The target is a PIN domain-containing protein from an unclassified Thiomonas.

Target sequence: MSEGWVLDSNVVLDWLVFNDASMHEPAARLRAGHARWLICPAMRVELEDVVTRPAFARRGDFGAALRALFDTRAQLLADPTTDARLRCRDVDDQVFVDLALQHRAALLLTRDRALLELAPQAAARGLRIARPDALAPIR

Starting nanobody, numbered sequentially along the chain: QVQLVESGGGLVQVGGSLRLSCVVSGSSSPFYVAGWYRQAPGKRREMVADILINGSPSYAGSVKGRFTISRDNAKKTSYLQMNNVKPEDTGVYYCRLERRSSYWGQGTQVTVSS

The predicted pose of the binder on its target:
């Protein structure tokens, strides 16, 4: 079975809104079914709120695109319970690491320093925490 | 606790330039949006410019071509460079930042004189 991936909200924005080059390889693997994008209601609610704010709305109607992306590319799981095994110093980012550990995700993609500094401890538990551009192209 | 401090306001002559800064403290993560708004006496607060976390800027029509917004995510700072200022640019300028919540600065006065 394909491995599970968790993406922090900024990485999803890079993918959907910014079409950032760093997300081209991760997105290709998700489209090919080589990985499953794992989400929970809290993450979905945050993203739906962010993309409907005036600043984002002035640039496009990303709400519909986000809903379509969730419906076609994501596996919706329940909100995670708090796991004291790895504590993120930014409480707003705790949900990403909790979801990843509770569902044995292989990868958490992020640009946030608070999540990236957990990478050594996460690796001991089988979770890679990395930036999107750390993924090597596969051809 | 997130705190925003604006600076750089003051008196400026018509046609002149001014640079506003907004420094953020108390946040460990970058904000999705940094913006500048302004309010003239008796008027509603209006958007002047905003800039997304990736550096994509947007401007009100009245300032496009004259103002430039930028951000330095490492320094947790946003800037509004105001060039070729006009009397209608007079007002209190507010920094606004958005992540899960939205935050406002206390405002800095800009007064354009002839």
């Amino acid at each position: 079975m394909s491995e599970g991936w968790v993406l922090d909200s900024n990485v999803v924005l890079d993918w959907l809104v910014f079409n950032d080059a760093s997300m081209h390889e991760p997105a290709a693997r998700l489209r090919a079914g080589h990985a499953r994008w794992l989400i929970c209601p809290a993450m979905r609610v945050e993203l739906e709120d962010v993309v409907t704010r005036p600043a984002f709305a002035r640039r496009g109607d990303f709400g519909a695109a986000l809903r379509a992306l969730f419906d076609t590319r994501a596996q919706l799981l329940a909100d995670p319970t708090t796991d004291a095994r790895l504590r993120c110093r930014d409480v707003d980012d705790q949900v990403f690491v909790d979801l990843a550990l509770q569902h044995r995700a292989a990868l958490l993609l992020t640009r946030d320093r608070a999540l990236l500094e957990l990478a050594p401890q996460a690796a001991a538990r089988g979770l890679r925490i990395a930036r999107p551009d750390a993924l090597a192209p596969i051809r | 606790q997130v705190q925003l401090v604006e600076s750089g306001g003051g008196l400026v002559q018509v046609g002149g330039s001014l640079r506003l800064s907004c420094v953020v403290s108390g946040s460990s993560s970058p904000f999705y949006v940094a913006g500048w708004y302004r309010q003239a006496p008796g008027k509603r607060r209006e958007m002047v410019a905003d800039i997304l976390i990736n550096g994509s800027p947007s401007y009100a029509g009245s300032v496009k071509g004259r103002f430039t917004i930028s951000r330095d995510n490492a320094k947790k700072t946003s800037y509004l460079q105001m060039n070729n200022v006009k009397p209608e640019d007079t007002g209190v300028y507010y920094c606004r930042l958005e992540r899960r919540s939205s935050y406002w600065g206390q405002g800095t006065q800009v007064t354009v004189s002839s």

All structures and binding changes described here are computed predictions, not measurements.

## Design 1: CDR2

Leu52→Ile with Ser58→Gln placed the binder about level with its parent, the starting nanobody, in predicted binding. Ile52 lay against the same target residues as the leucine had: Phe18, Ala55, Phe56 and Arg59. Gln58 settled against target Arg59, which the serine had only grazed. The interface was largely preserved, and neither mutation was kept.

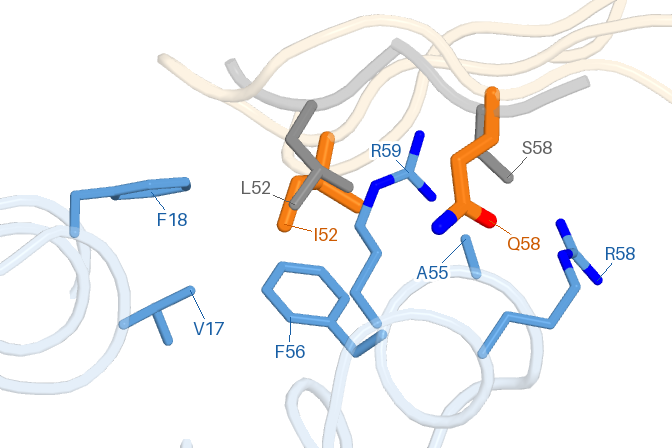
Leu52→Ile and Ser58→Gln near target Phe18, Phe56 and Arg59, with old side chains gray, new ones orange and target residues blue. Only one of the repeated predictions is pictured each time, with dashes for its possible hydrogen bonds; some don't hold up in repeat predictions, and the text doesn't count them.

## Design 2: CDR1 and CDR2

The variant combining Tyr32→Trp, Ile53→Leu, Gly55→Arg and Ser56→Asp seemed, in the prediction, to bind more strongly than the parent. Trp32 gave up the tyrosine's hydrogen bond to target Glu46 but stayed against Leu13 and Val50, while Leu53 traded target Asn10 for the nonpolar Leu13.

Where glycine had offered no lasting contact, Arg55 lay along target Phe18 and formed a salt bridge with Asp20. Asp56 kept the backbone hydrogen bond to target Arg59 and added a salt bridge to it. Both hydrophobic fit and charge pairing may have helped, and all four mutations passed into the new parent.

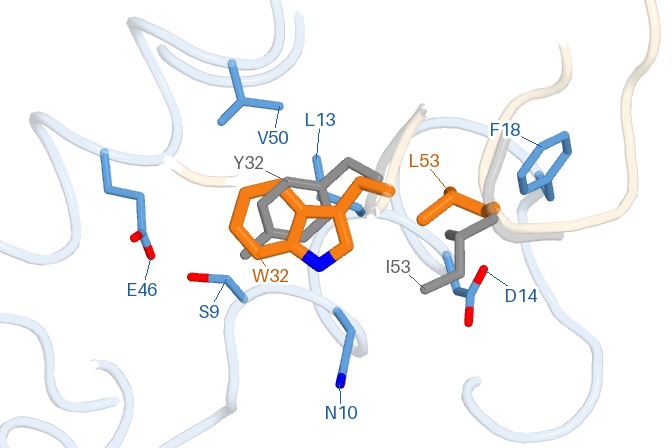
Tyr32→Trp and Ile53→Leu with target Leu13, Phe18, Glu46 and Val50.

## Design 3: Positions 28 and 52

Relative to the parent, Ser28→Asn with Leu52→Gln made a far poorer predicted binder. The complex could not be modelled reliably, so only the old contacts offered clues. Ser28 had merely brushed the target, whereas Leu52 had rested on target Ala55, Phe56 and Arg59. A polar amide on that largely nonpolar patch was the likelier culprit.

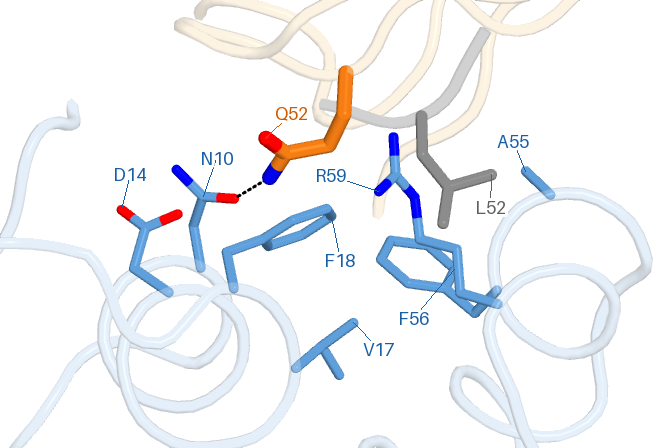
Leu52→Gln with target Phe18, Ala55, Phe56 and Arg59.

## Design 4: Two prolines

Pro30→Asn with Pro57→Thr was predicted to leave the nanobody a better binder than the parent. The contacts did not explain why: binder residue 30 still made no consistent contact, and residue 57 still only skimmed target Arg59. Proline restricts the backbone, so the loops may have settled more comfortably without it. Both mutations were carried forward.

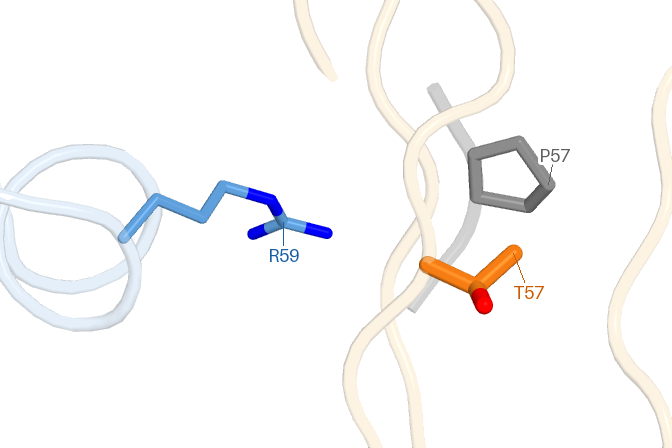
Pro57→Thr beside target Arg59.

## Design 5: Position 32

For the reversion Trp32→Tyr, the computed verdict was detrimental. Both rings touched target Asn10, Leu13 and Val50, with the tyrosine meeting Phe56 in place of Phe18. The larger indole probably filled this mostly hydrophobic site better, an advantage that polar contacts gained elsewhere did not offset. Trp32 stayed.

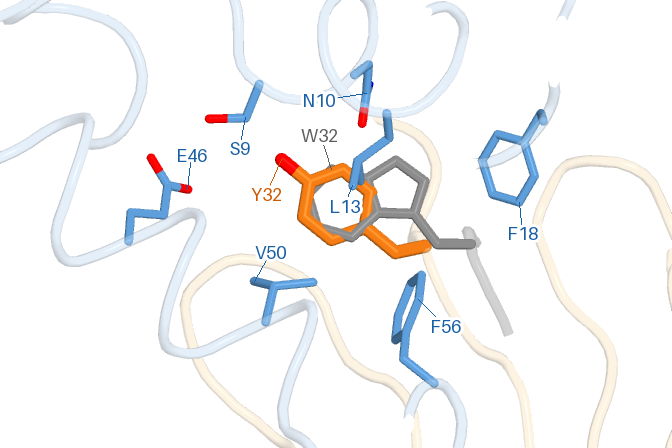
Trp32→Tyr among target Leu13, Phe18, Val50 and Phe56.

## Design 6: Position 33 and CDR2

The form carrying Val33→Ser, Asp50→Phe, Leu53→Arg and Asp56→Glu was predicted to grip the target far less tightly than the parent. Phe50 replaced salt bridges to target Arg58 and Arg59 with simple packing, and Ser33 lost target Ala55. Arg53 paired with target Asp14 but came close to the like-charged Arg111, while Glu56 preserved its bridge to target Arg59. Losing the acid at 50 was a plausible cause, though not one isolated here.

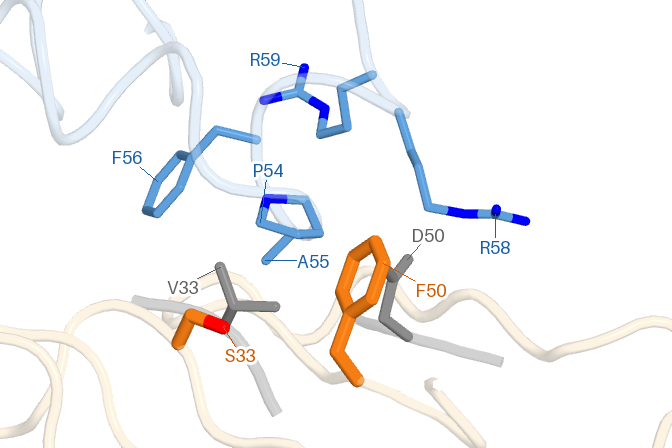
Asp50→Phe and Val33→Ser with target Ala55, Phe56, Arg58 and Arg59.

## Design 7: Position 50

Asp50→Glu alone put predicted binding far below the parent's. The aspartate had bridged both target Arg58 and Arg59, with a backbone hydrogen bond to the latter. Glutamate kept only the Arg58 bridge and leaned on target Ala55, while the binder's Met47 lost its contact with Arg58. Since the charge was unchanged, one extra methylene apparently spoiled the geometry needed to hold both arginines.

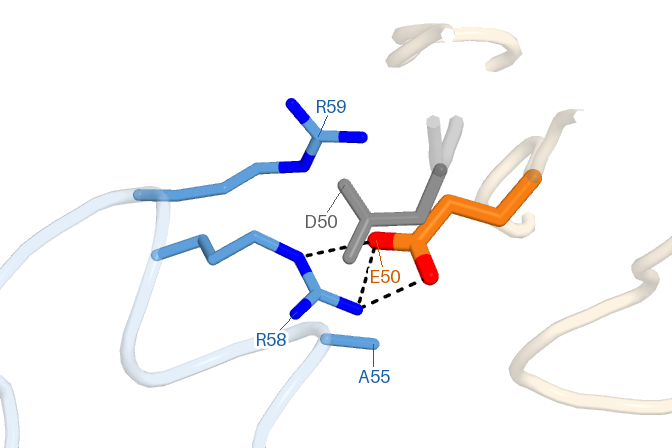
Asp50→Glu with target Ala55, Arg58 and Arg59.

## Design 8: Positions 58 and 100

As modelled, the variant with Ser58→Trp and Arg100→Pro appeared to bind much less strongly than the parent. Trp58 gained contact with target Arg58. Pro100 still lay against target Glu46 and Asp92, but could not reproduce the arginine's salt bridges to Glu46 and Asp93. The binder's neighbouring Arg99 also lost its backbone hydrogen bond to target Arg53, suggesting that proline cost CDR3 some shape as well as charge.

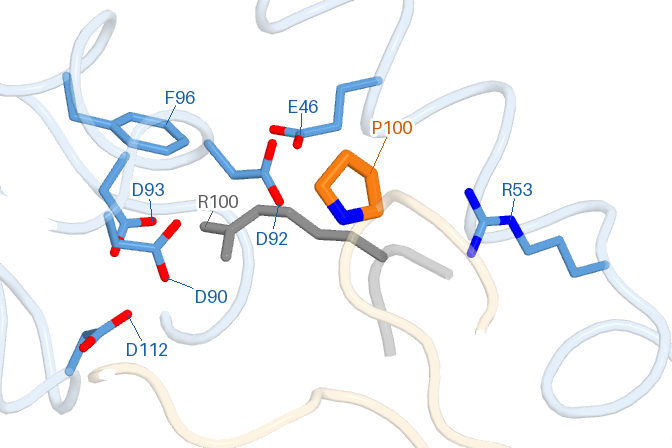
Arg100→Pro with target Glu46, Arg53, Asp92 and Asp93.

## Design 9: Position 99

Compared with the parent, Arg99→Val gave a poorer predicted binder. The arginine had made a hydrogen bond to target Asn10 and a backbone hydrogen bond to Arg53; valine held no persistent contact. A short nonpolar side chain presumably had neither the reach nor the chemistry for this polar region, and Arg99 was retained.

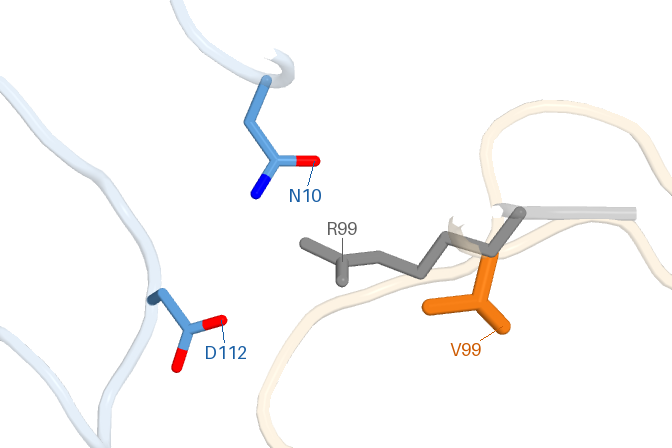
Arg99→Val with target Asn10 and Asp112.

## Design 10: Position 52

Leu52→Ile, this time on its own, was predicted to improve on the parent. Leucine had touched target Phe18 and Arg59, whereas isoleucine covered Ala55, Phe56 and Arg59. Next door, the binder's Leu53 gained target Leu13 and Val17, so the β-branched side chain may have reseated the loop on the hydrophobic surface.

The same mutation had brought no gain in design 1, perhaps because Ser58→Gln offset it or because the surrounding residues differed. Ile52 now joined the parent.

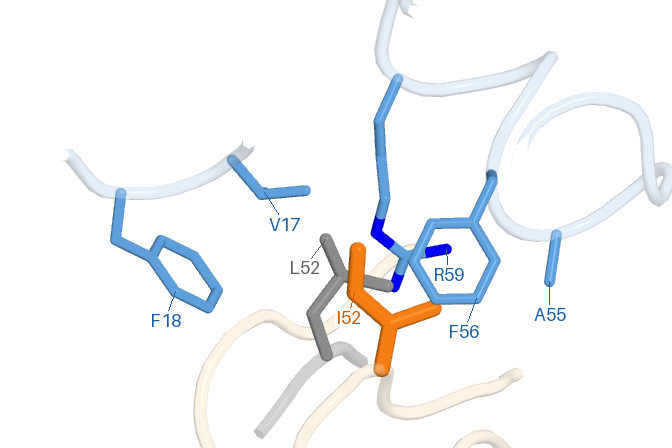
Leu52→Ile with target Val17, Phe18, Ala55, Phe56 and Arg59.

## Design 11: All three CDRs

For Trp32→Gln, Val33→Tyr, Ile52→Ala and Arg100→Val together, the predicted effect was strongly detrimental. The binder shifted on the target. Gln32 lost the indole's contacts with target Val50 and Phe56, Ala52 scarcely reached the surface, and Val100 could not form salt bridges with target Glu46 and Asp93. Tyr33 spread onto target Phe18 and Arg59, but this apparently could not compensate for the packing and charge removed around it.

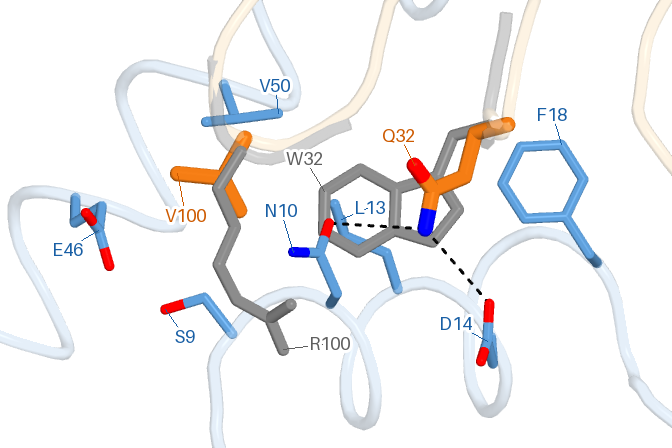
Arg100→Val and Trp32→Gln, with the old binder laid onto the new pose, near target Asn10, Asp14, Phe18 and Glu46.

## Design 12: Positions 32, 52, 53 and 55

With the reversions Trp32→Tyr, Ile52→Leu, Leu53→Ile and Arg55→Gly, the binder's modelled grip was far weaker than the parent's. Tyr32 recovered its hydrogen bond to target Glu46, but Ile53 lost target Leu13, Val17 and Phe56, and Gly55 gave up both target Phe18 and the Asp20 salt bridge. Thinner hydrophobic coverage and the missing charge pair could both have contributed.

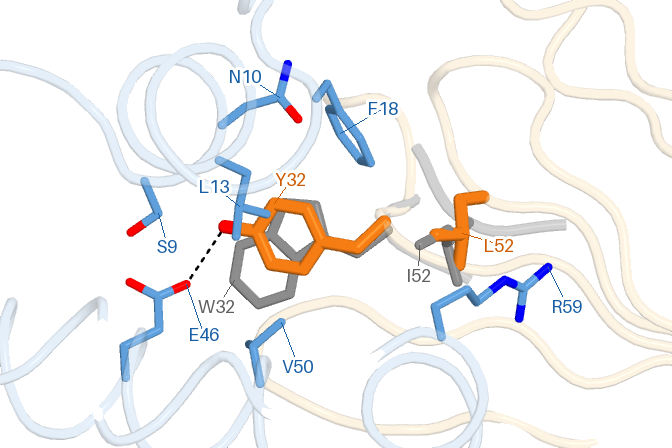
Trp32→Tyr and Ile52→Leu with target Leu13, Phe18, Glu46 and Arg59.

## Design 13: Positions 29, 50, 98 and 100

Ser29→Thr, Asp50→Asn, Glu98→Asp and Arg100→Tyr ranked far below the parent in predicted binding, and no trustworthy binding mode emerged. In the parent, Ser29 had hydrogen-bonded to target Asp90, and the other three had all formed salt bridges: Asp50 with target Arg58 and Arg59, Glu98 with target Arg53, and Arg100 with target Glu46 and Asp93. Removing two charges and shortening a third side chain probably disrupted too much of that network.

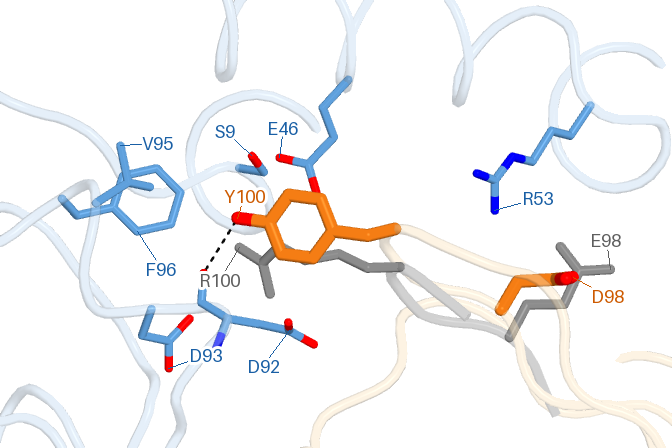
Arg100→Tyr and Glu98→Asp with target Glu46, Arg53, Asp92 and Asp93.

## Design 14: Position 55

The Arg55→Tyr variant was expected to bind much less strongly than the parent. Tyrosine still rested on target Phe18 and found a hydrogen bond to Asp14, but the Asp20 salt bridge was gone. The binder's Leu53 also slipped off target Val17 and Phe56, and its Glu98 lost the bridge to target Arg53. Covering Phe18 thus seemed insufficient; the positive charge probably helped anchor the loop.

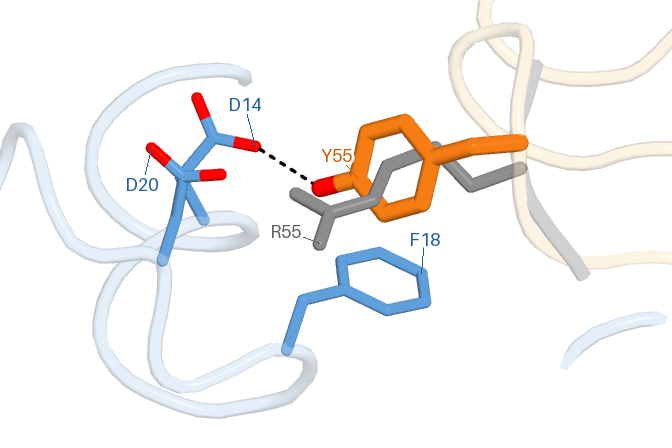
Arg55→Tyr with target Asp14, Phe18 and Asp20.

## Design 15: Positions 33, 58, 98 and 99

Relative to the parent, Val33→Ala, Ser58→Gly, Glu98→Ile and Arg99→Met produced a far poorer predicted binder. Its placement was too uncertain to read new contacts. The parent's Glu98 had paired with target Arg53, and its Arg99 with target Asp90, Asp93 and Asp112. Nonpolar replacements could make none of these salt bridges, and Ala33 probably offered less than valine to target Ala55 and Phe56.

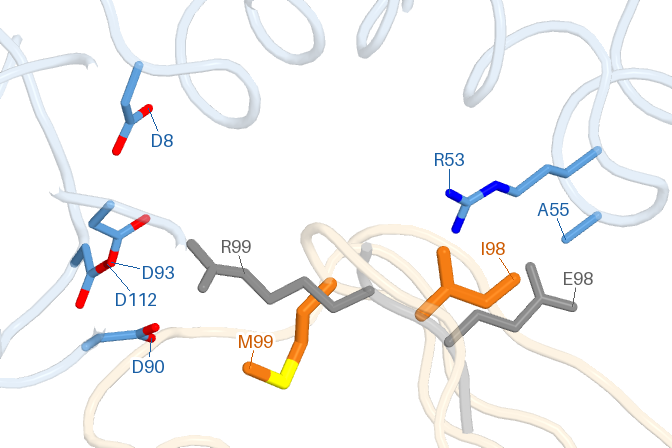
Arg99→Met and Glu98→Ile with target Arg53, Asp90, Asp93 and Asp112.

## Design 16: Positions 32 and 55

Trp32→Tyr with Arg55→Gly was predicted to leave a much weaker binder than the parent. Tyr32 kept similar packing and hydrogen-bonded to target Ser9 and Glu46. Gly55, however, lost target Phe18 and Asp20, and the binder's Asp50 let go of target Arg59. The result agreed with the single mutations at 32 and 55, and keeping Ile52 and Leu53 did not rescue it.

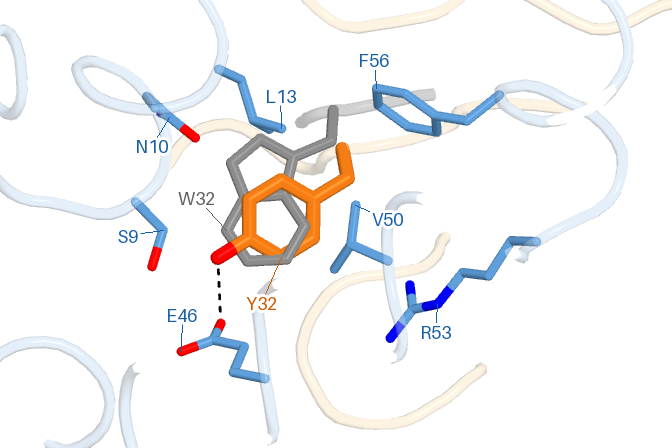
Trp32→Tyr with target Ser9, Leu13, Glu46, Val50 and Phe56.

## The best design and what the target favors

Design 10 was the best overall, with a confidently modelled interface and far better predicted binding than the starting nanobody. It carried Pro30→Asn, Tyr32→Trp, Leu52→Ile, Ile53→Leu, Gly55→Arg, Ser56→Asp and Pro57→Thr.

Final sequence: QVQLVESGGGLVQVGGSLRLSCVVSGSSSNFWVAGWYRQAPGKRREMVADIILNRDTSYAGSVKGRFTISRDNAKKTSYLQMNNVKPEDTGVYYCRLERRSSYWGQGTQVTVSS

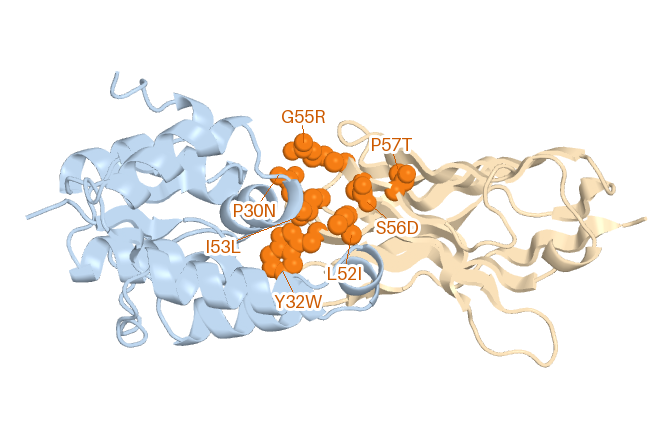
The final complex, with the target pale blue, the binder pale orange and side chains that differ from the start as orange spheres.

The predictions favor a hydrophobic centre on the binder, covering target Leu13, Val17, Phe18, Val50, Ala55 and Phe56. Tryptophan was preferred to tyrosine at binder position 32 and, in the later background, isoleucine to leucine at 52. Val33 and Leu53 completed that surface, though neither was tested alone.

Around this centre they favor complementary charges of suitable length. Single mutations supported the binder's short Asp50 against target Arg58 and Arg59, its Arg55 against target Asp20, and its Arg99, which ended up facing target Asp90, Asp93 and Asp112. Evidence came only from combined mutations for Asp56 against target Arg59, Glu98 against target Arg53, and Arg100 against target Glu46 and Asp93, as it did for replacing the prolines at 30 and 57.

The predictions disfavor small or polar residues in the hydrophobic centre, neutral replacements for the salt-bridging residues, and even the modest lengthening of Asp50 to glutamate.